# Designing a minibinder for a Lactobacillus helveticus transposase domain protein

The target is a transposase domain protein from Lactobacillus helveticus, possibly one domain of it. The site is a largely helical surface with hydrophobic side chains bordered by glutamates and loops.

Target sequence: MDALVQKKKEPTKTEIAQAITELRHELGLAVKKIIEIINTNEDLPHISRSNYYDAYTRDDKDQVNHGDVIARIQEIYDEIKNRYVAPGYRRITHILHREGYQINRKIVNRLMRKMDLYGYVMKRRHP

Starting binder, 83 residues: SRRSEREEFREVRREALRLYREAKRRLARGEDVSEPVRRLTRAAKFFLHAMQSKDPDIAREARALARPLIAFLLMIKARERRQ

All structures and binding changes here are computed, not measured. Each step makes substitutions in the best binder design so far and is compared with it.

## Step 1: glutamine in place of Arg82

Statement: Gln82 would impair recognition of the target. True?

Result: Not true; predicted recognition improves, and Gln82 stays. At the end of the binder's third helix, Arg82 lies against target Lys8 and Glu15. Glutamine keeps Glu15, meets Pro11 and hydrogen-bonds to the Glu10 backbone. A neutral side chain may better suit this lysine-rich stretch.

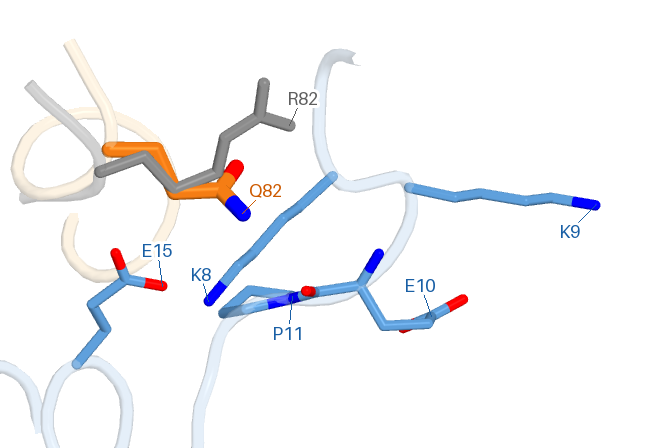
Glutamine in place of Arg82 near target Lys8, Glu10, Pro11 and Glu15, with the old side chain gray, the new orange and target residues blue. Throughout, dashed lines are the polar contacts of just the one model drawn; the description keeps to bonds found in a majority of the models.

## Step 2: alanine in place of Arg67, isoleucine in place of Ala78

Is this variant a gain or a loss for binding?

Result: Seemingly a gain, by prediction, and both carry forward. Ala67 only grazes target Ile37, where arginine rested. Ile78 puts more hydrophobic bulk against target Pro11 and Ile16, a plausible but unisolated benefit. Binder Gln82 loses its backbone hydrogen bond.

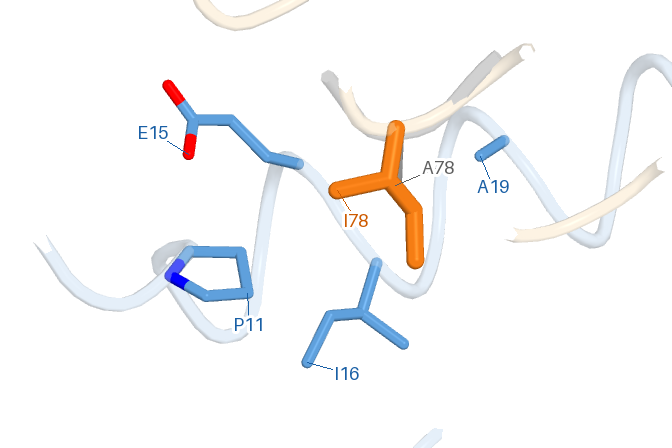
Isoleucine in place of Ala78, beside target Pro11 and Ile16.

## Step 3: asparagine in place of Lys45, leucine in place of Arg81

Is binding diminished in this variant?

Result: Yes, predicted binding is greatly diminished, and both are dropped. Asn45, on the second helix, still touches target Leu27. Leu81 forfeits arginine's hydrogen bond to target Gln18 and salt bridge to Glu22, while binder Ile78 loses target Ile16. Either substitution could contribute.

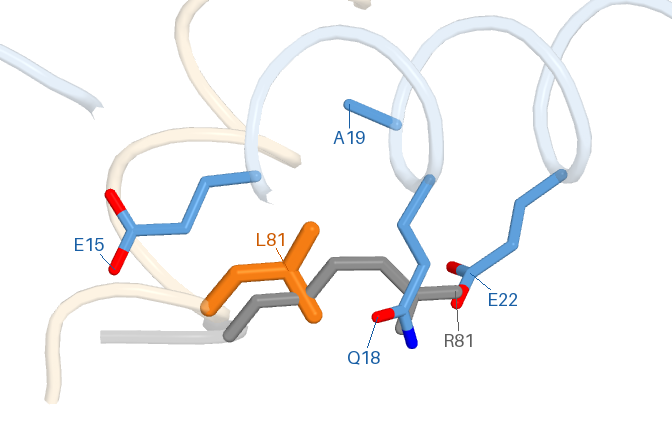
Leucine in place of Arg81, near target Gln18, Ala19 and Glu22.

## Step 4: asparagine in place of Lys45, threonine in place of Ile70

Tell me plainly: does this pair help or harm binding?

Result: It harms predicted binding, and neither is kept. Asn45 gains a hydrogen bond to the backbone of target Glu26. Ile70 spans target Leu27, Ile34 and Ile37, whereas the smaller, polar threonine reaches only Ile37.

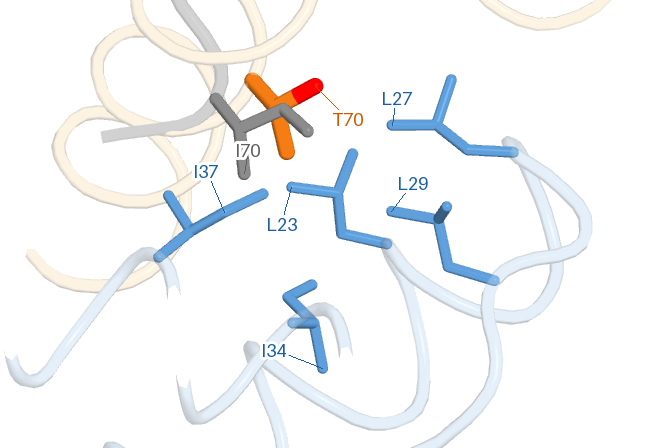
Threonine in place of Ile70, near target Leu27, Ile34 and Ile37.

## Step 5: proline in place of Lys45, glutamate in place of Pro68, asparagine in place of Lys77, methionine in place of Ile78

Might these substitutions make a weaker binder?

Result: Yes, far weaker in prediction, and all are discarded. The variant cannot be placed reliably, so its contacts are unknown. Proline may disrupt the second helix, and asparagine cannot reproduce Lys77's salt bridges to target Glu22 and Glu26.

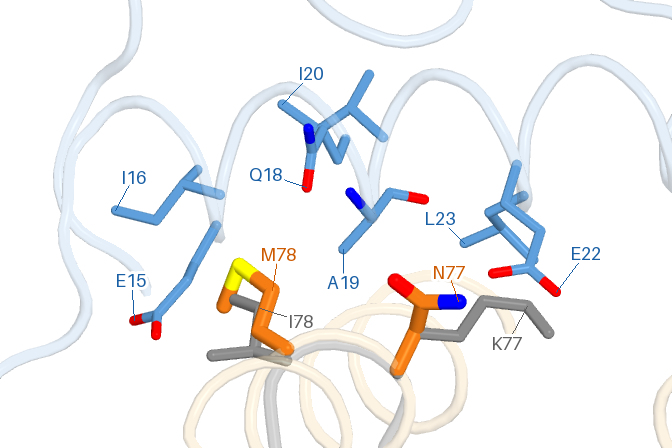
Asparagine in place of Lys77 and methionine in place of Ile78, laid onto the earlier design's pose near target Ile16, Ala19 and Glu22.

## Step 6: threonine in place of Ile70

Statement: Thr70 alone would impair recognition. True?

Result: Not true; predicted recognition stays steady, and Ile70 remains. Threonine loses target Leu27 but keeps Ile34 and Ile37. Step 4's loss therefore seems to involve Asn45, alone or in combination.

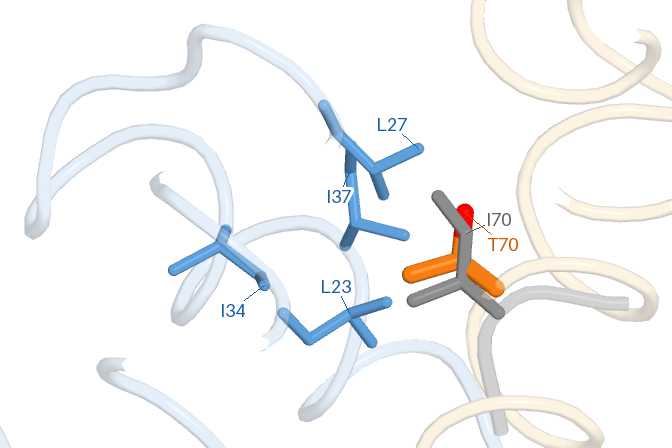
Threonine in place of Ile70, beside target Ile34 and Ile37.

## Step 7: histidine in place of Ala71, phenylalanine in place of Leu74

In your view, is this variant a gain or a loss?

Result: Seemingly a gain in modelled binding, and both are adopted. His71 adds hydrogen bonds that alanine's side chain cannot make, to target Thr40, Asn41 and the Ile37 backbone. Phe74 keeps target Ala19, Ile20 and Ile38, trading Leu23 for Leu44 and Pro45. Polar pairing and fuller hydrophobic burial may both contribute.

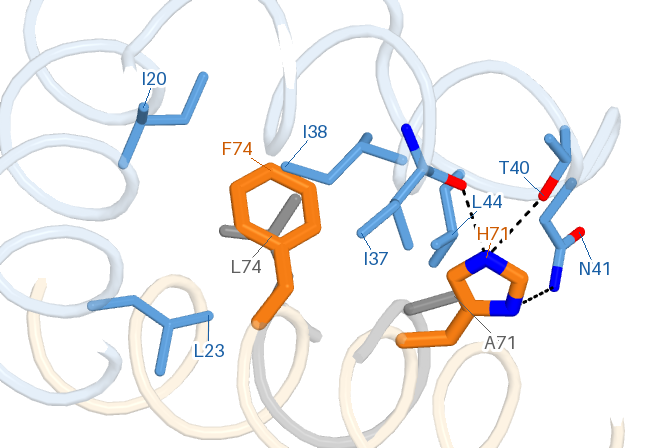
Histidine in place of Ala71 and phenylalanine in place of Leu74, among target Ile20, Ile38, Thr40, Asn41 and Leu44.

## Step 8: asparagine in place of Lys45, arginine in place of Ala59

Does this pair diminish binding?

Result: No, predicted binding is undiminished, but neither is kept. Asn45 retains target Leu27 and again bonds to the Glu26 backbone; position 59 makes no lasting contact. Perhaps the revised interface tolerates Asn45 better.

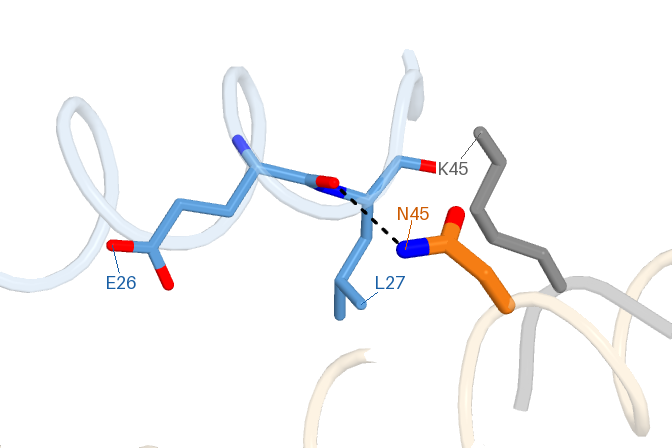
Asparagine in place of Lys45, beside target Glu26 and Leu27.

## Step 9: threonine in place of Ile70, arginine in place of Glu80

Do these substitutions help or harm?

Result: Neither, really, by prediction, so both are set aside. Thr70 again loses target Leu27. Arg80 removes a negative charge near target Glu22 but finds no stable partner.

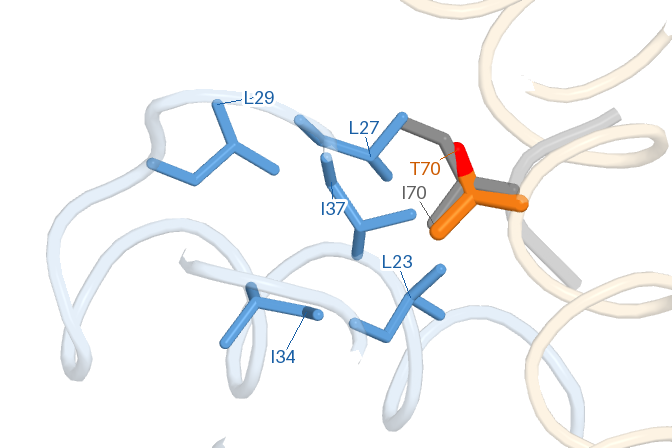
Threonine in place of Ile70, near target Leu27 and Ile37.

## Step 10: glutamate in place of Met51, leucine in place of Arg81

Might you tell me whether this is a weaker binder?

Result: Not weaker, just equivalent in prediction, and neither carries forward. Glu51 brushes target Lys33. Leu81 keeps target Glu15, Gln18 and Ala19 without the Glu22 salt bridge, so losing that bridge need not be costly.

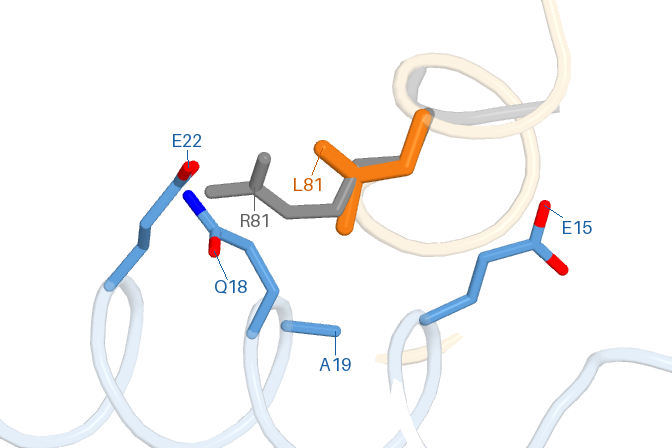
Leucine in place of Arg81, beside target Glu15, Gln18 and Ala19.

## Step 11: asparagine in place of Ala67, leucine in place of Met75

Statement: this pair would impair recognition. True?

Result: Not true; computed recognition holds steady, and neither is retained. Asn67 meets target Ile37 more fully than alanine. Leu75, hydrophobic like methionine, preserves the contact with target Leu44.

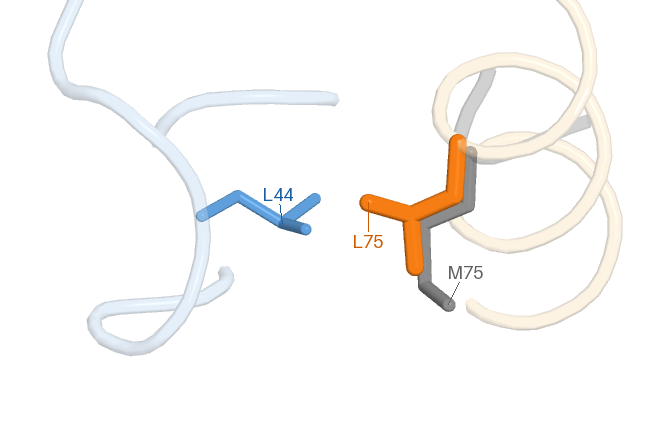
Leucine in place of Met75, beside target Leu44.

## Step 12: arginine in place of Ser4, glutamine in place of His71, arginine in place of Glu80, leucine in place of Arg81

Would you kindly tell me whether this is a gain or a loss?

Result: Seemingly a gain in predicted binding, and all carry forward. Arg4, on the first helix, makes no lasting contact. Gln71 preserves histidine's hydrogen bonds. Arg80 takes over the salt bridge to target Glu22 as Leu81 lies along Glu15, Gln18 and Ala19. Neither Arg80 nor Leu81 brought a gain in earlier variants, so they may cooperate, though no substitution is isolated.

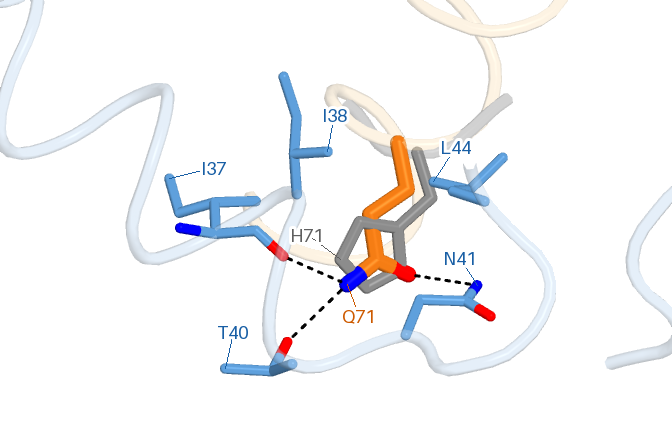
Glutamine in place of His71, beside target Ile37, Thr40 and Asn41.

## Step 13: arginine in place of Lys24

Is binding diminished in the Arg24 variant?

Result: No, it is predicted to be undiminished, and Lys24 stays. Neither side chain engages the target consistently from this first-helix position.

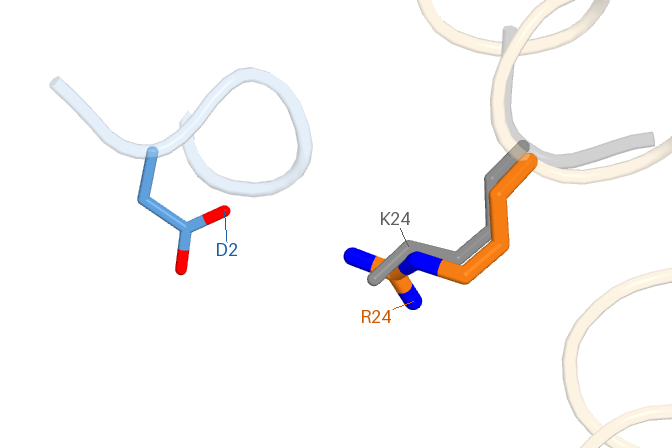
Arginine in place of Lys24, with target Asp2.

## Step 14: tyrosine in place of Ile70, phenylalanine in place of Lys77

Plainly, does this pair help or harm?

Result: It greatly harms predicted binding, and both are rejected. Tyr70 adds a contact with target Leu29. Phe77 keeps target Ala19 and Leu23 but loses the salt bridges to Glu22 and Glu26. The missing charge is a likely cause, though tyrosine's bulk may matter.

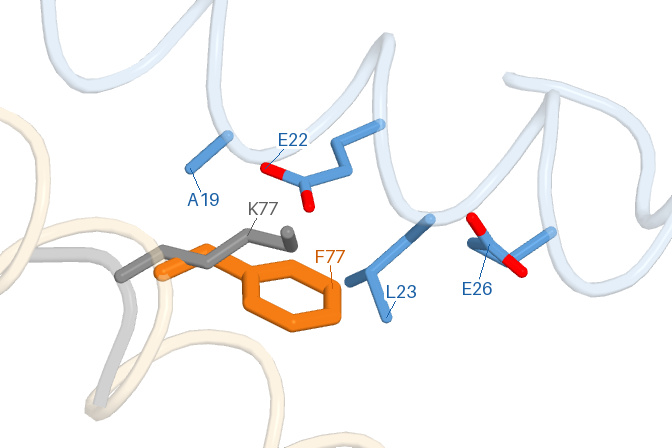
Phenylalanine in place of Lys77, near target Glu22, Leu23 and Glu26.

## Step 15: phenylalanine in place of Leu48, glutamate in place of Leu81

I wonder, does this make a weaker binder?

Result: Yes, a weaker predicted binder, so neither stays. Phe48 keeps target Leu29 but trades Leu27 for Lys33. Glu81 loses target Ala19 and brings negative charge near Glu22. Both lost packing and repulsion are plausible causes.

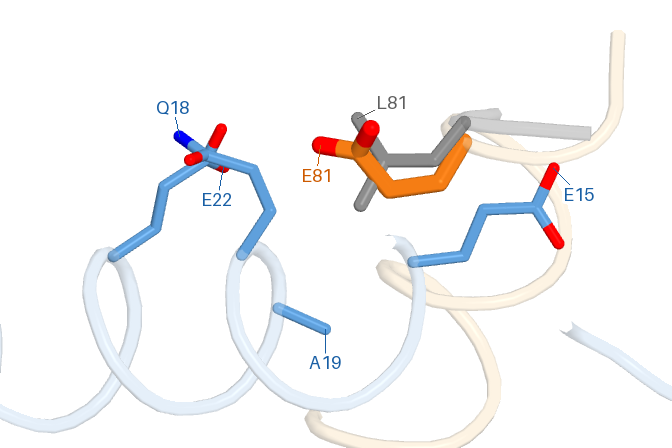
Glutamate in place of Leu81, near target Glu15, Gln18 and Glu22.

## Step 16: isoleucine in place of Leu48, phenylalanine in place of Ile70, phenylalanine in place of Gln71, histidine in place of Lys77

Statement: these substitutions would impair recognition. True?

Result: True, predicted recognition is severely impaired, and all are dropped. Ile48 loses target Leu27, while Phe70 reaches more hydrophobic surface. Phe71 forfeits glutamine's hydrogen bonds, and His77 turns the salt bridges with target Glu22 and Glu26 into hydrogen bonds. Extra packing apparently cannot offset these losses.

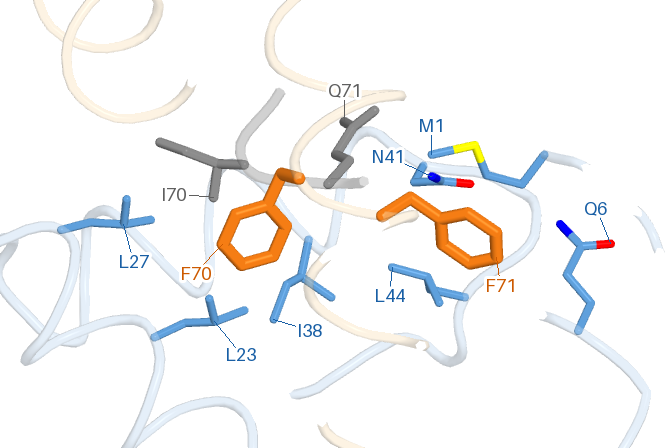
Phenylalanine in place of both Ile70 and Gln71, near target Leu23, Leu27, Asn41 and Leu44.

## Step 17: glycine in place of Ala44, leucine in place of Ile70

Is this variant a gain or a loss?

Result: Seemingly neither; a wash in prediction, and neither is kept. Gly44, like alanine, only skims target Leu27. Leu70 keeps target Leu27 and Ile37 and adds Ile34, a conservative hydrophobic exchange.

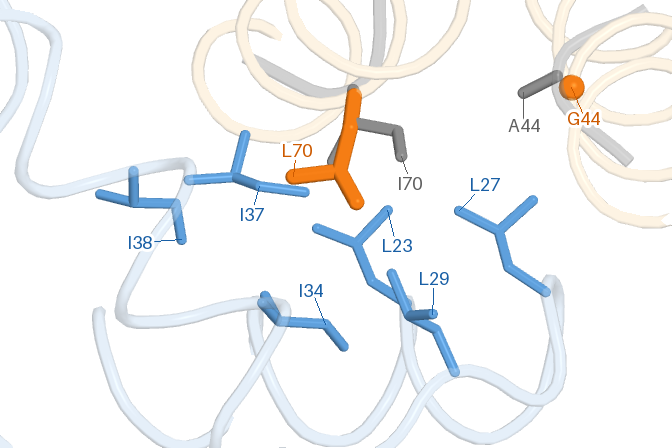
Glycine in place of Ala44 and leucine in place of Ile70, near target Leu27, Ile34 and Ile37.

## What this target wants from a binder

The best design comes from step 12 and is predicted to bind far better than the start, with a confidently modelled interface.

Final sequence: SRRREREEFREVRREALRLYREAKRRLARGEDVSEPVRRLTRAAKFFLHAMQSKDPDIAREARALAAPLIQFLFMIKIRRLQQ

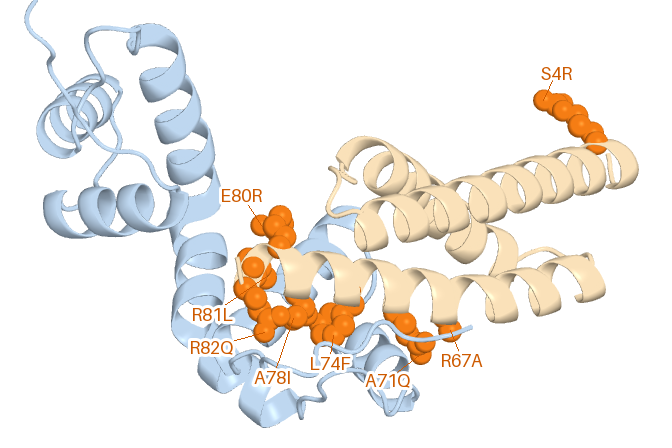
The final complex, target pale blue and binder pale orange, with side chains that differ from the start as orange spheres.

The predictions favor an interface carried by the binder's third helix. Hydrophobic Phe74 sits among target Ile20, Leu23, Ile38 and Leu44, and Ile78 covers Pro11 and Ile16. Position 71 suits glutamine or histidine, hydrogen-bonding to target Thr40, Asn41 and the Ile37 backbone. Positively charged Lys77 pairs with target Glu22 and Glu26, supported by Arg80 alongside Leu81, and neutral Gln82 is favored over arginine. On the second helix, Leu48 covers target Leu27 and Leu29. Position 70 tolerates isoleucine, leucine or threonine.

The predictions argue against replacing Lys77, adding aromatics at 48, 70 or 71, and placing glutamate at 81 or proline at 45. Each was tried only alongside other substitutions, so these cautions remain inferences.